Student: The target is a DUF306 domain-containing protein from Rhodobacterales: MKFLLASLAFALSLSACQKDETISGVSGPDDQWLLVRMNDVPVETPITLTFPETGRLAGQAPCNSYFGEQTAPLPWFETGAVGATRRACPEMELEGRYFKAFSEMSMIERKGDTLLLSNDSGGELEYRLQ

The starting antibody Fv is: VH: QVQLVQSGAEVKKPGESVKVSCKASGYTFRMPLAHWVRQAPGQGLEWMGWIFTFNGSAQYNEKFKGRVTITADKSTSTAYMELSSLRSEDTAVYYCARSAPSLDYWGQGTTVTVSS VL: DIQMTQSPSSLSASVGDRVTITCKASQNIDKYLAWYQQKPGKAPKLLISSNNKLQSGVPSRFSGSGSGTDFTLTISSLQPEDFATYFCQQSYSIPFTFGQGTKVEIK

Folding the sequences together gives this model.
Amino acid sequence: MKFLLASLAFALSLSACQKDETISGVSGPDDQWLLVRMNDVPVETPITLTFPETGRLAGQAPCNSYFGEQTAPLPWFETGAVGATRRACPEMELEGRYFKAFSEMSMIERKGDTLLLSNDSGGELEYRLQ
Amino acid sequence: QVQLVQSGAEVKKPGESVKVSCKASGYTFRMPLAHWVRQAPGQGLEWMGWIFTFNGSAQYNEKFKGRVTITADKSTSTAYMELSSLRSEDTAVYYCARSAPSLDYWGQGTTVTVSS
Amino acid sequence: DIQMTQSPSSLSASVGDRVTITCKASQNIDKYLAWYQQKPGKAPKLLISSNNKLQSGVPSRFSGSGSGTDFTLTISSLQPEDFATYFCQQSYSIPFTFGQGTKVEIK
Repeated sequence: MKFLLASLAFALSLSACQKDETISGVSGPDDQWLLVRMNDVPVETPITLTFPETGRLAGQAPCNSYFGEQTAPLPWFETGAVGATRRACPEMELEGRYFKAFSEMSMIERKGDTLLLSNDSGGELEYRLQ
Repeated sequence: QVQLVQSGAEVKKPGESVKVSCKASGYTFRMPLAHWVRQAPGQGLEWMGWIFTFNGSAQYNEKFKGRVTITADKSTSTAYMELSSLRSEDTAVYYCARSAPSLDYWGQGTTVTVSS
Repeated sequence: DIQMTQSPSSLSASVGDRVTITCKASQNIDKYLAWYQQKPGKAPKLLISSNNKLQSGVPSRFSGSGSGTDFTLTISSLQPEDFATYFCQQSYSIPFTFGQGTKVEIK
């Protein structure tokens, strides 16, 4: 009797994961996004973003790799805690500006080879598919 | 201080079209994602669609697909909704709203009356 | 489409009463639920976003709770200006859908 209840609970958990309403439903694990613009400013330093599986994001900032959750359904962009490695490098100020801008984004859209993060204050992060 | 200002009330006959405008009023207020929602007399709210204003990409409630067109003019910070082949059931107040993740600013509404 | 069902359709209450309005989604919408207040002749006003995030300028007597499929708006001490219709709305999946509304009447 106890095993039947556990099996039912497990089955309910599996059915809740059938549909991918997040960005990973339209950006697969092999898609790597290269940042090309932060607001009105072109970005020359390589900064990347990926969505390796449902509910996850990862990338490379100027100095550090970073990772976090992205469980918001489209068109919303809402990260939980973003973890990063802790290396210093000459581009630390750019990295700090990137993470700050990244944390302020509330919307995400893919159209073809362009990914745009944006917010209600006019902030934008534009990426191109590599 | 920031407002969404919609065009005025419209009286239409069945079979006609209506185009409602929604302009972000104030400084450089941006409306990166604009929504249209309607409310028929004595009824609840009904989401019609949205548009991403930076590239004109629109998504529609399938109920209205084929009759509704949502557009935007980024240079004037204005979104538009056009509803064609009007019927008496389209009599409603039409609202624009800005987004995320909830509709935080609403226009004042535009009453569209469809009568013979 | 995700159906949103509010209860009750209407209620009457006295100033100072605690009022609760429930909203049920036909499927799991996580926390992507908003509450709006609409007074006669006015556009809806956002009260609560993401289930429990009170909007700036909204009195603290309003609160939201729940997750998944069952959500509640609470007015801890009803005021005369709270006479309005209240709507829930899911923003988890398009088409975004609203509950049918709850009319709150002050006695």

Tutor: Every structure and outcome here is a computer prediction, with nothing measured in a lab.

Student: Numbering the heavy (HC) and light (LC) chains sequentially, what does LC tyrosine 32 to asparagine do in CDR-L1?

Tutor: Predicted affinity falls, so the starting design remains the baseline. The tyrosine rests against target Ala72 and Pro73 and hydrogen-bonds to Glu78. Asparagine may be too short to do the same, but this variant cannot be placed reliably.

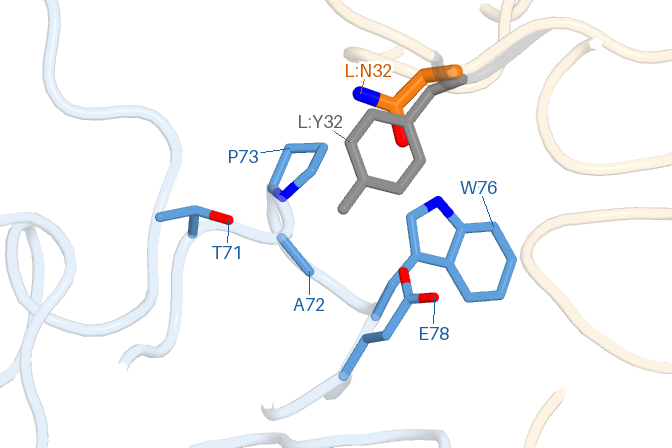
LC tyrosine 32 to asparagine, overlaid on the baseline pose, with the old side chain gray, the new orange, and target residues including Ala72, Pro73 and Glu78 blue. Each close-up shows one of several predicted models, with close polar atoms joined by dashes; some don't hold up in repeat predictions, and the text doesn't count them.

Student: What about HC arginine 30 to lysine, in CDR-H1?

Tutor: Predicted affinity rises sharply, making this the baseline. Arginine touches target Gly122 and forms a salt bridge with Glu124, whereas lysine lies against Asp120 and Ser121. That exchange does not readily explain so large a gain.

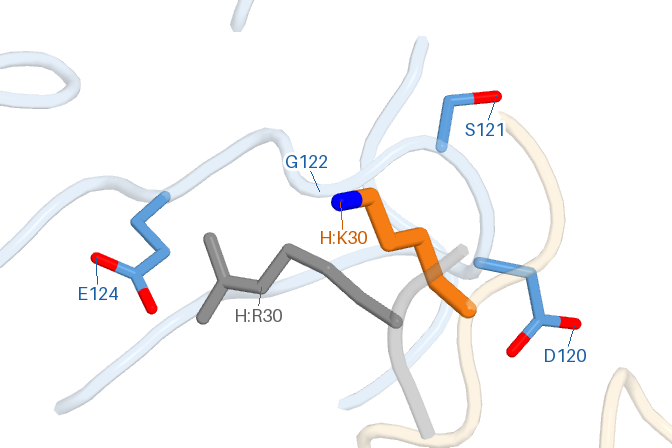
HC arginine 30 to lysine, with target Asp120, Ser121, Gly122 and Glu124.

Student: And HC aspartate 104 to isoleucine, in CDR-H3?

Tutor: It is predicted to boost binding and is kept. The aspartate sits near target Asp120, negative beside negative. Isoleucine makes no consistent contact here, so the benefit probably comes from removing repulsion. HC Ser99 also gains a hydrogen bond to target Asp120.

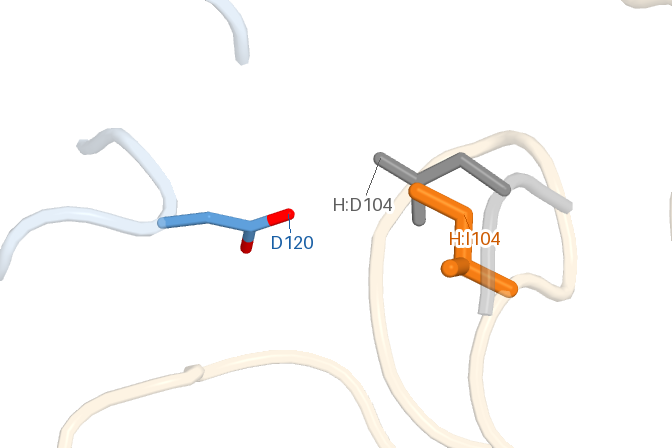
HC aspartate 104 to isoleucine, with target Asp120.

Student: Suppose HC leucine 33 to isoleucine, in CDR-H1, comes with HC proline 101 to arginine, in CDR-H3?

Tutor: That variant is predicted to bind far more weakly, and the baseline stands. HC residue 33 touches target Met107 either way. The arginine keeps proline's contact with target Trp76, loses Pro75 and forms a salt bridge with Glu78. Meanwhile the antibody shifts, and LC Lys31 loses its own bridge to that glutamate. Neither edit can be blamed alone.

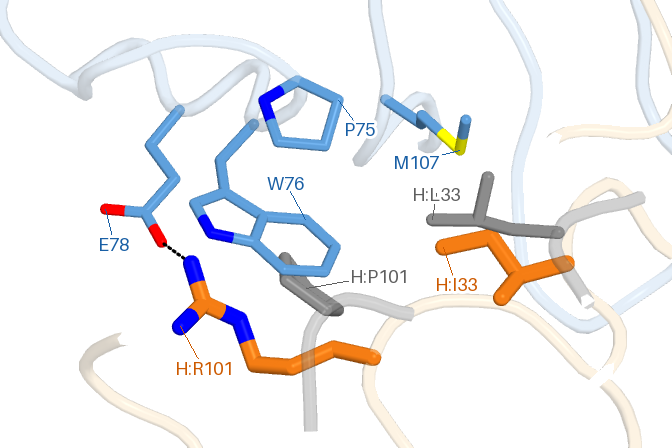
HC leucine 33 to isoleucine and proline 101 to arginine, with target Pro75, Trp76, Glu78 and Met107.

Student: How about HC methionine 31 to leucine, in CDR-H1, with LC serine 91 to glycine, in CDR-L3?

Tutor: The pair is predicted to be very harmful and is dropped. In the baseline, the methionine touches target Asp120, while the serine nestles against Trp76 and hydrogen-bonds to it. Glycine may loosen that hold, but the variant's placement is too uncertain to tell.

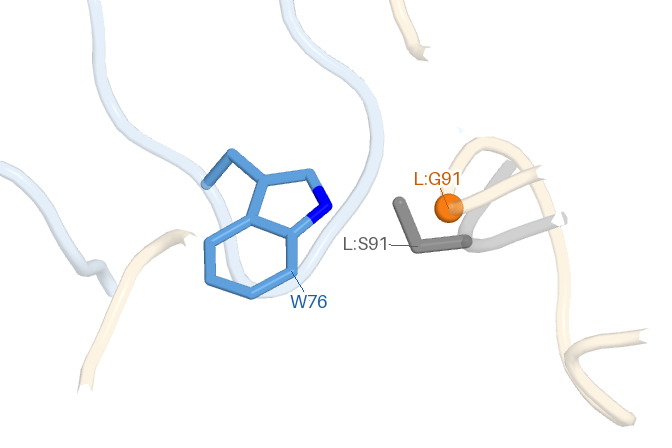
LC serine 91 to glycine, with target Trp76.

Student: What happens in CDR-H2 with HC phenylalanine 52 to leucine and asparagine 55 to threonine?

Tutor: Predicted affinity falls steeply, so neither is kept. Phenylalanine spans target Pro75, Met107 and Glu109, while leucine reaches only Pro75. Threonine trades asparagine's backbone hydrogen bond with target Lys111 for a bond to Glu109. The antibody also moves, and HC Ser57 loses its bond to that glutamate.

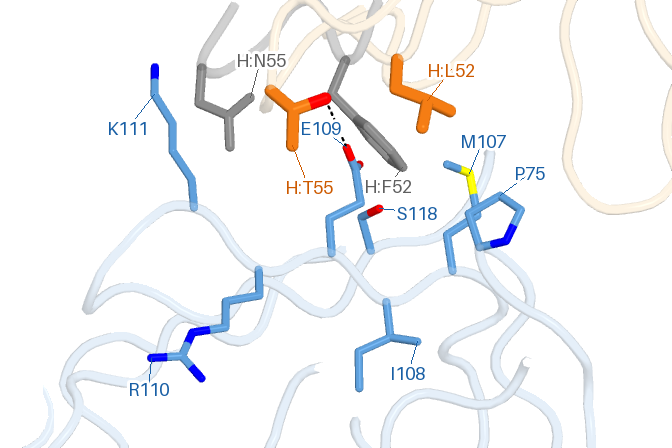
HC phenylalanine 52 to leucine and asparagine 55 to threonine, with target Pro75, Met107, Glu109 and Lys111.

Student: And HC alanine 100 to serine, in CDR-H3, with LC tyrosine 92 to lysine, in CDR-L3?

Tutor: This variant is less likely to bind, by the model, and is set aside. Serine retains alanine's contact with target Met107 and adds a backbone hydrogen bond to Asp120. Lysine keeps tyrosine's contact with target Pro73 but loses Glu21, despite their opposite charges. Losing the broad ring may matter, though the edits are not separated.

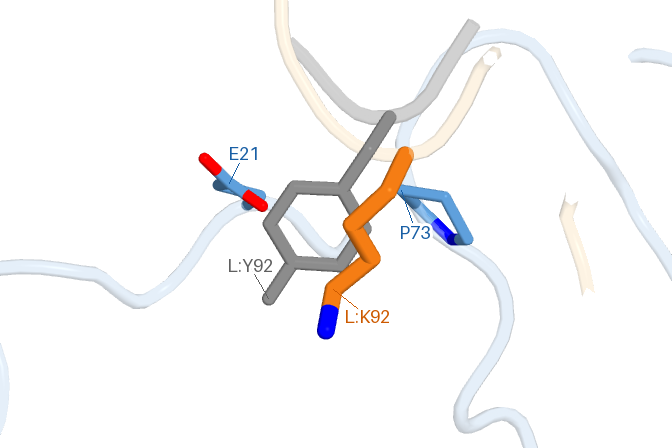
LC tyrosine 92 to lysine, with target Glu21 and Pro73.

Student: What if HC asparagine 55 to threonine is paired with HC proline 101 to arginine?

Tutor: Predicted affinity rises, and both join the baseline. Threonine only grazes target Lys111, and in a shifted pose HC Phe54 takes over the backbone hydrogen bond there. Arginine lies against target Trp76, as proline does, and adds a salt bridge to Glu78 and a backbone hydrogen bond to Asp120. Each edit also appears in a losing pair, so its company seems to matter.

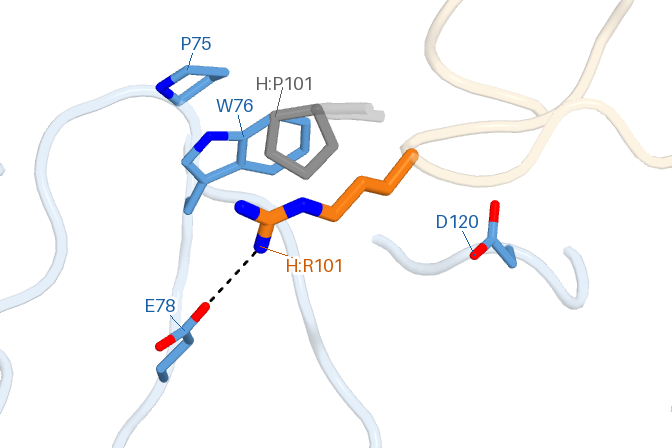
HC proline 101 to arginine, with target Pro75, Trp76, Glu78 and Asp120.

Student: What does HC alanine 100 to glycine do?

Tutor: It is predicted to diminish binding greatly, so alanine stays. Glycine preserves the backbone hydrogen bond to target Asp120 but loses the packing against it, and neighboring HC Ser99 loses its bond there. The methyl group plausibly both fills space and steadies the loop.

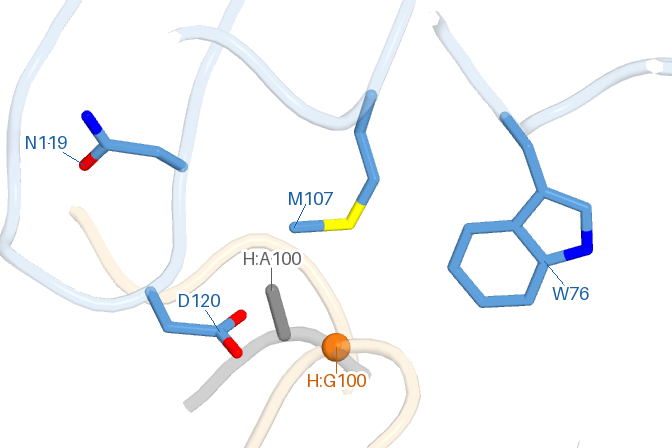
HC alanine 100 to glycine, with target Trp76, Met107, Asn119 and Asp120.

Student: And HC leucine 33 to isoleucine by itself?

Tutor: Predicted affinity is essentially unchanged, and the baseline keeps leucine. Both side chains touch target Met107, whose greasy side chain seems to accept either shape.

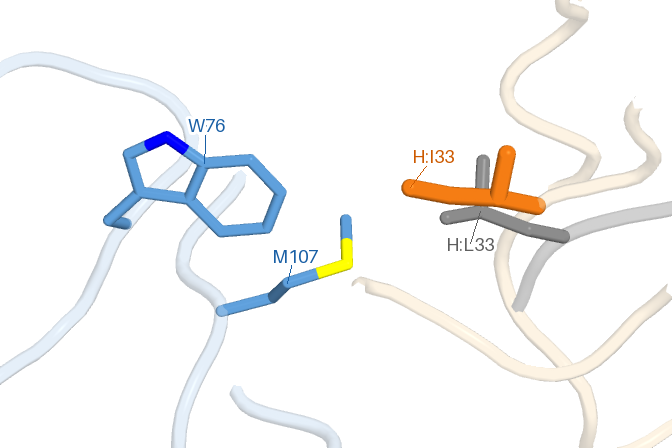
HC leucine 33 to isoleucine, with target Trp76 and Met107.

Student: How does HC proline 32 to glutamate fare, in CDR-H1?

Tutor: It is predicted to bind much more weakly and is discarded. Proline fits against target Met107 and Ser118, whereas glutamate just brushes Met107. HC Ser99 and Ala100 also lose their packing against target Asp120. A flexible, charged side chain probably suits this partly nonpolar spot poorly.

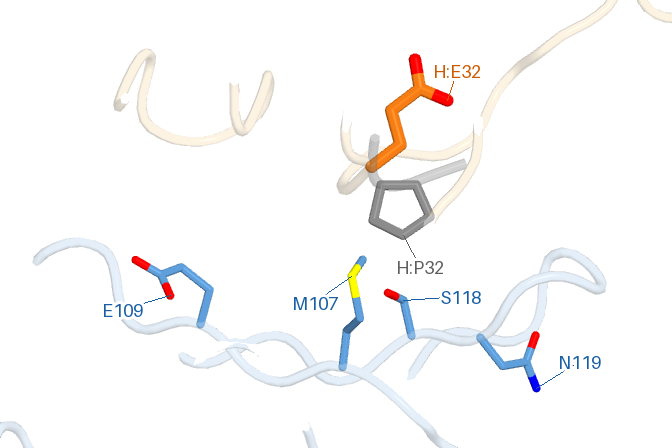
HC proline 32 to glutamate, with target Met107, Glu109, Ser118 and Asn119.

Student: What about HC methionine 31 to leucine with HC serine 99 to glycine, in CDR-H1 and CDR-H3?

Tutor: Predicted affinity falls a long way, so the baseline holds. Leucine reaches target Asp120, which methionine no longer steadily touches. But glycine gives up serine's packing and hydrogen bond to that residue's backbone, and HC Ser102 loses a backbone bond too. A loosened CDR-H3 could explain this, though neither edit is isolated.

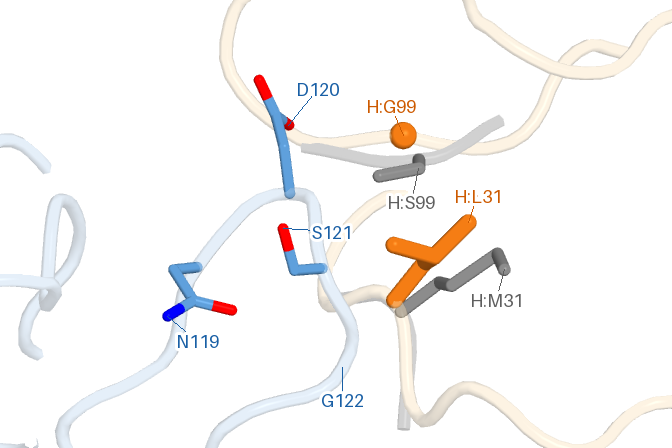
HC methionine 31 to leucine and serine 99 to glycine, with target Asn119 through Gly122.

Student: And HC leucine 33 to isoleucine together with HC phenylalanine 52 to leucine?

Tutor: This variant is predicted to bind more tightly and becomes the baseline. HC Ile33 touches target Trp76 as well as Met107. HC Leu52 gives up target Met107 but keeps Pro75 and Glu109, and HC Thr55 gains a hydrogen bond to that glutamate. Since the isoleucine alone is neutral, the smaller residue at HC 52 appears helpful in this setting, perhaps by letting its neighbors settle.

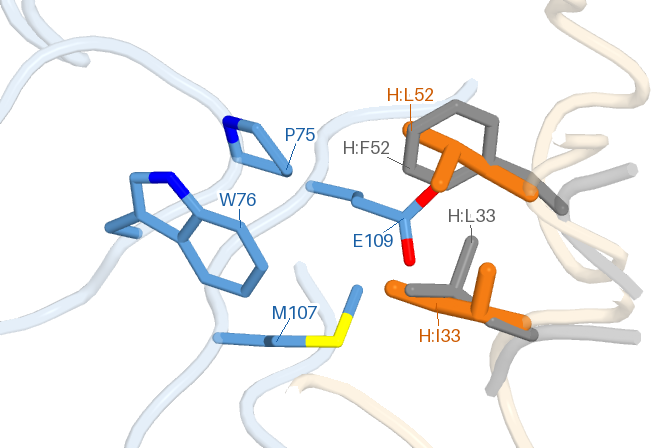
HC leucine 33 to isoleucine and phenylalanine 52 to leucine, with target Pro75, Trp76, Met107 and Glu109.

Student: What does HC serine 102 to alanine do, in CDR-H3?

Tutor: It is predicted to be harmless but no help, so serine stays. The side-chain hydrogen bond to target Asp120 disappears while the backbone one persists, suggesting that the hydroxyl is dispensable.

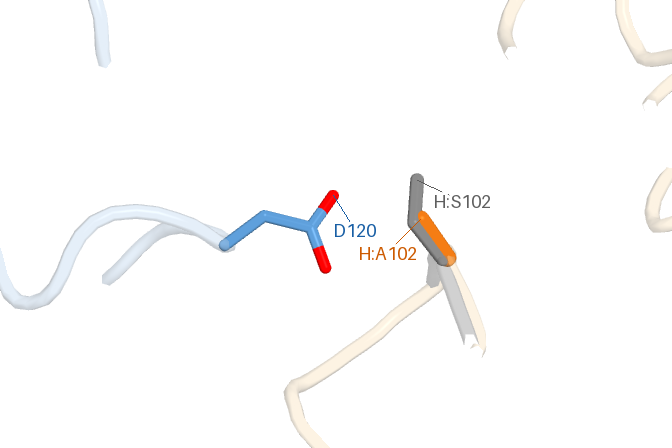
HC serine 102 to alanine, with target Asp120.

Student: Which design is best overall?

Tutor: The one carrying HC Lys30, Ile33, Leu52, Thr55, Arg101 and Ile104, with the LC unchanged. It is predicted to bind far more tightly than the start, through a confidently modelled interface: VH: QVQLVQSGAEVKKPGESVKVSCKASGYTFKMPIAHWVRQAPGQGLEWMGWILTFTGSAQYNEKFKGRVTITADKSTSTAYMELSSLRSEDTAVYYCARSARSLIYWGQGTTVTVSS VL: DIQMTQSPSSLSASVGDRVTITCKASQNIDKYLAWYQQKPGKAPKLLISSNNKLQSGVPSRFSGSGSGTDFTLTISSLQPEDFATYFCQQSYSIPFTFGQGTKVEIK

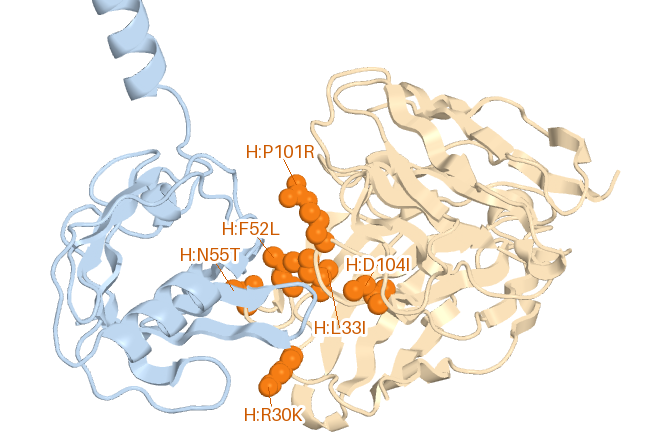
The final complex, with the target pale blue, the binder pale orange and side chains that differ from the start as orange spheres.

Student: So what does this target want from a binder?

Tutor: The predictions favor a CDR-H3 that grips target Asp120 through HC residues 99 to 102, largely by hydrogen bonds involving backbone, with an uncharged residue at HC 104. They favor nonpolar cover for target Pro75, Trp76 and Met107, supplied by HC Pro32, Ile33, Trp50 and Leu52 and LC Phe96. Polar partners meet the nearby acids: HC Arg101 and LC Tyr32 for target Glu78, and HC Thr55 for target Glu109. At HC 30 they prefer lysine, which ends up paired with target Asp40.

They disfavor acids at HC 32 or 104, glycine at HC 100 and asparagine at LC 32. Glycine at HC 99 or LC 91 and lysine at LC 92 are suspect, though seen only in pairs. Edits at HC 33, 52, 55 and 101 are best judged together, because their predicted effects depend on the combination.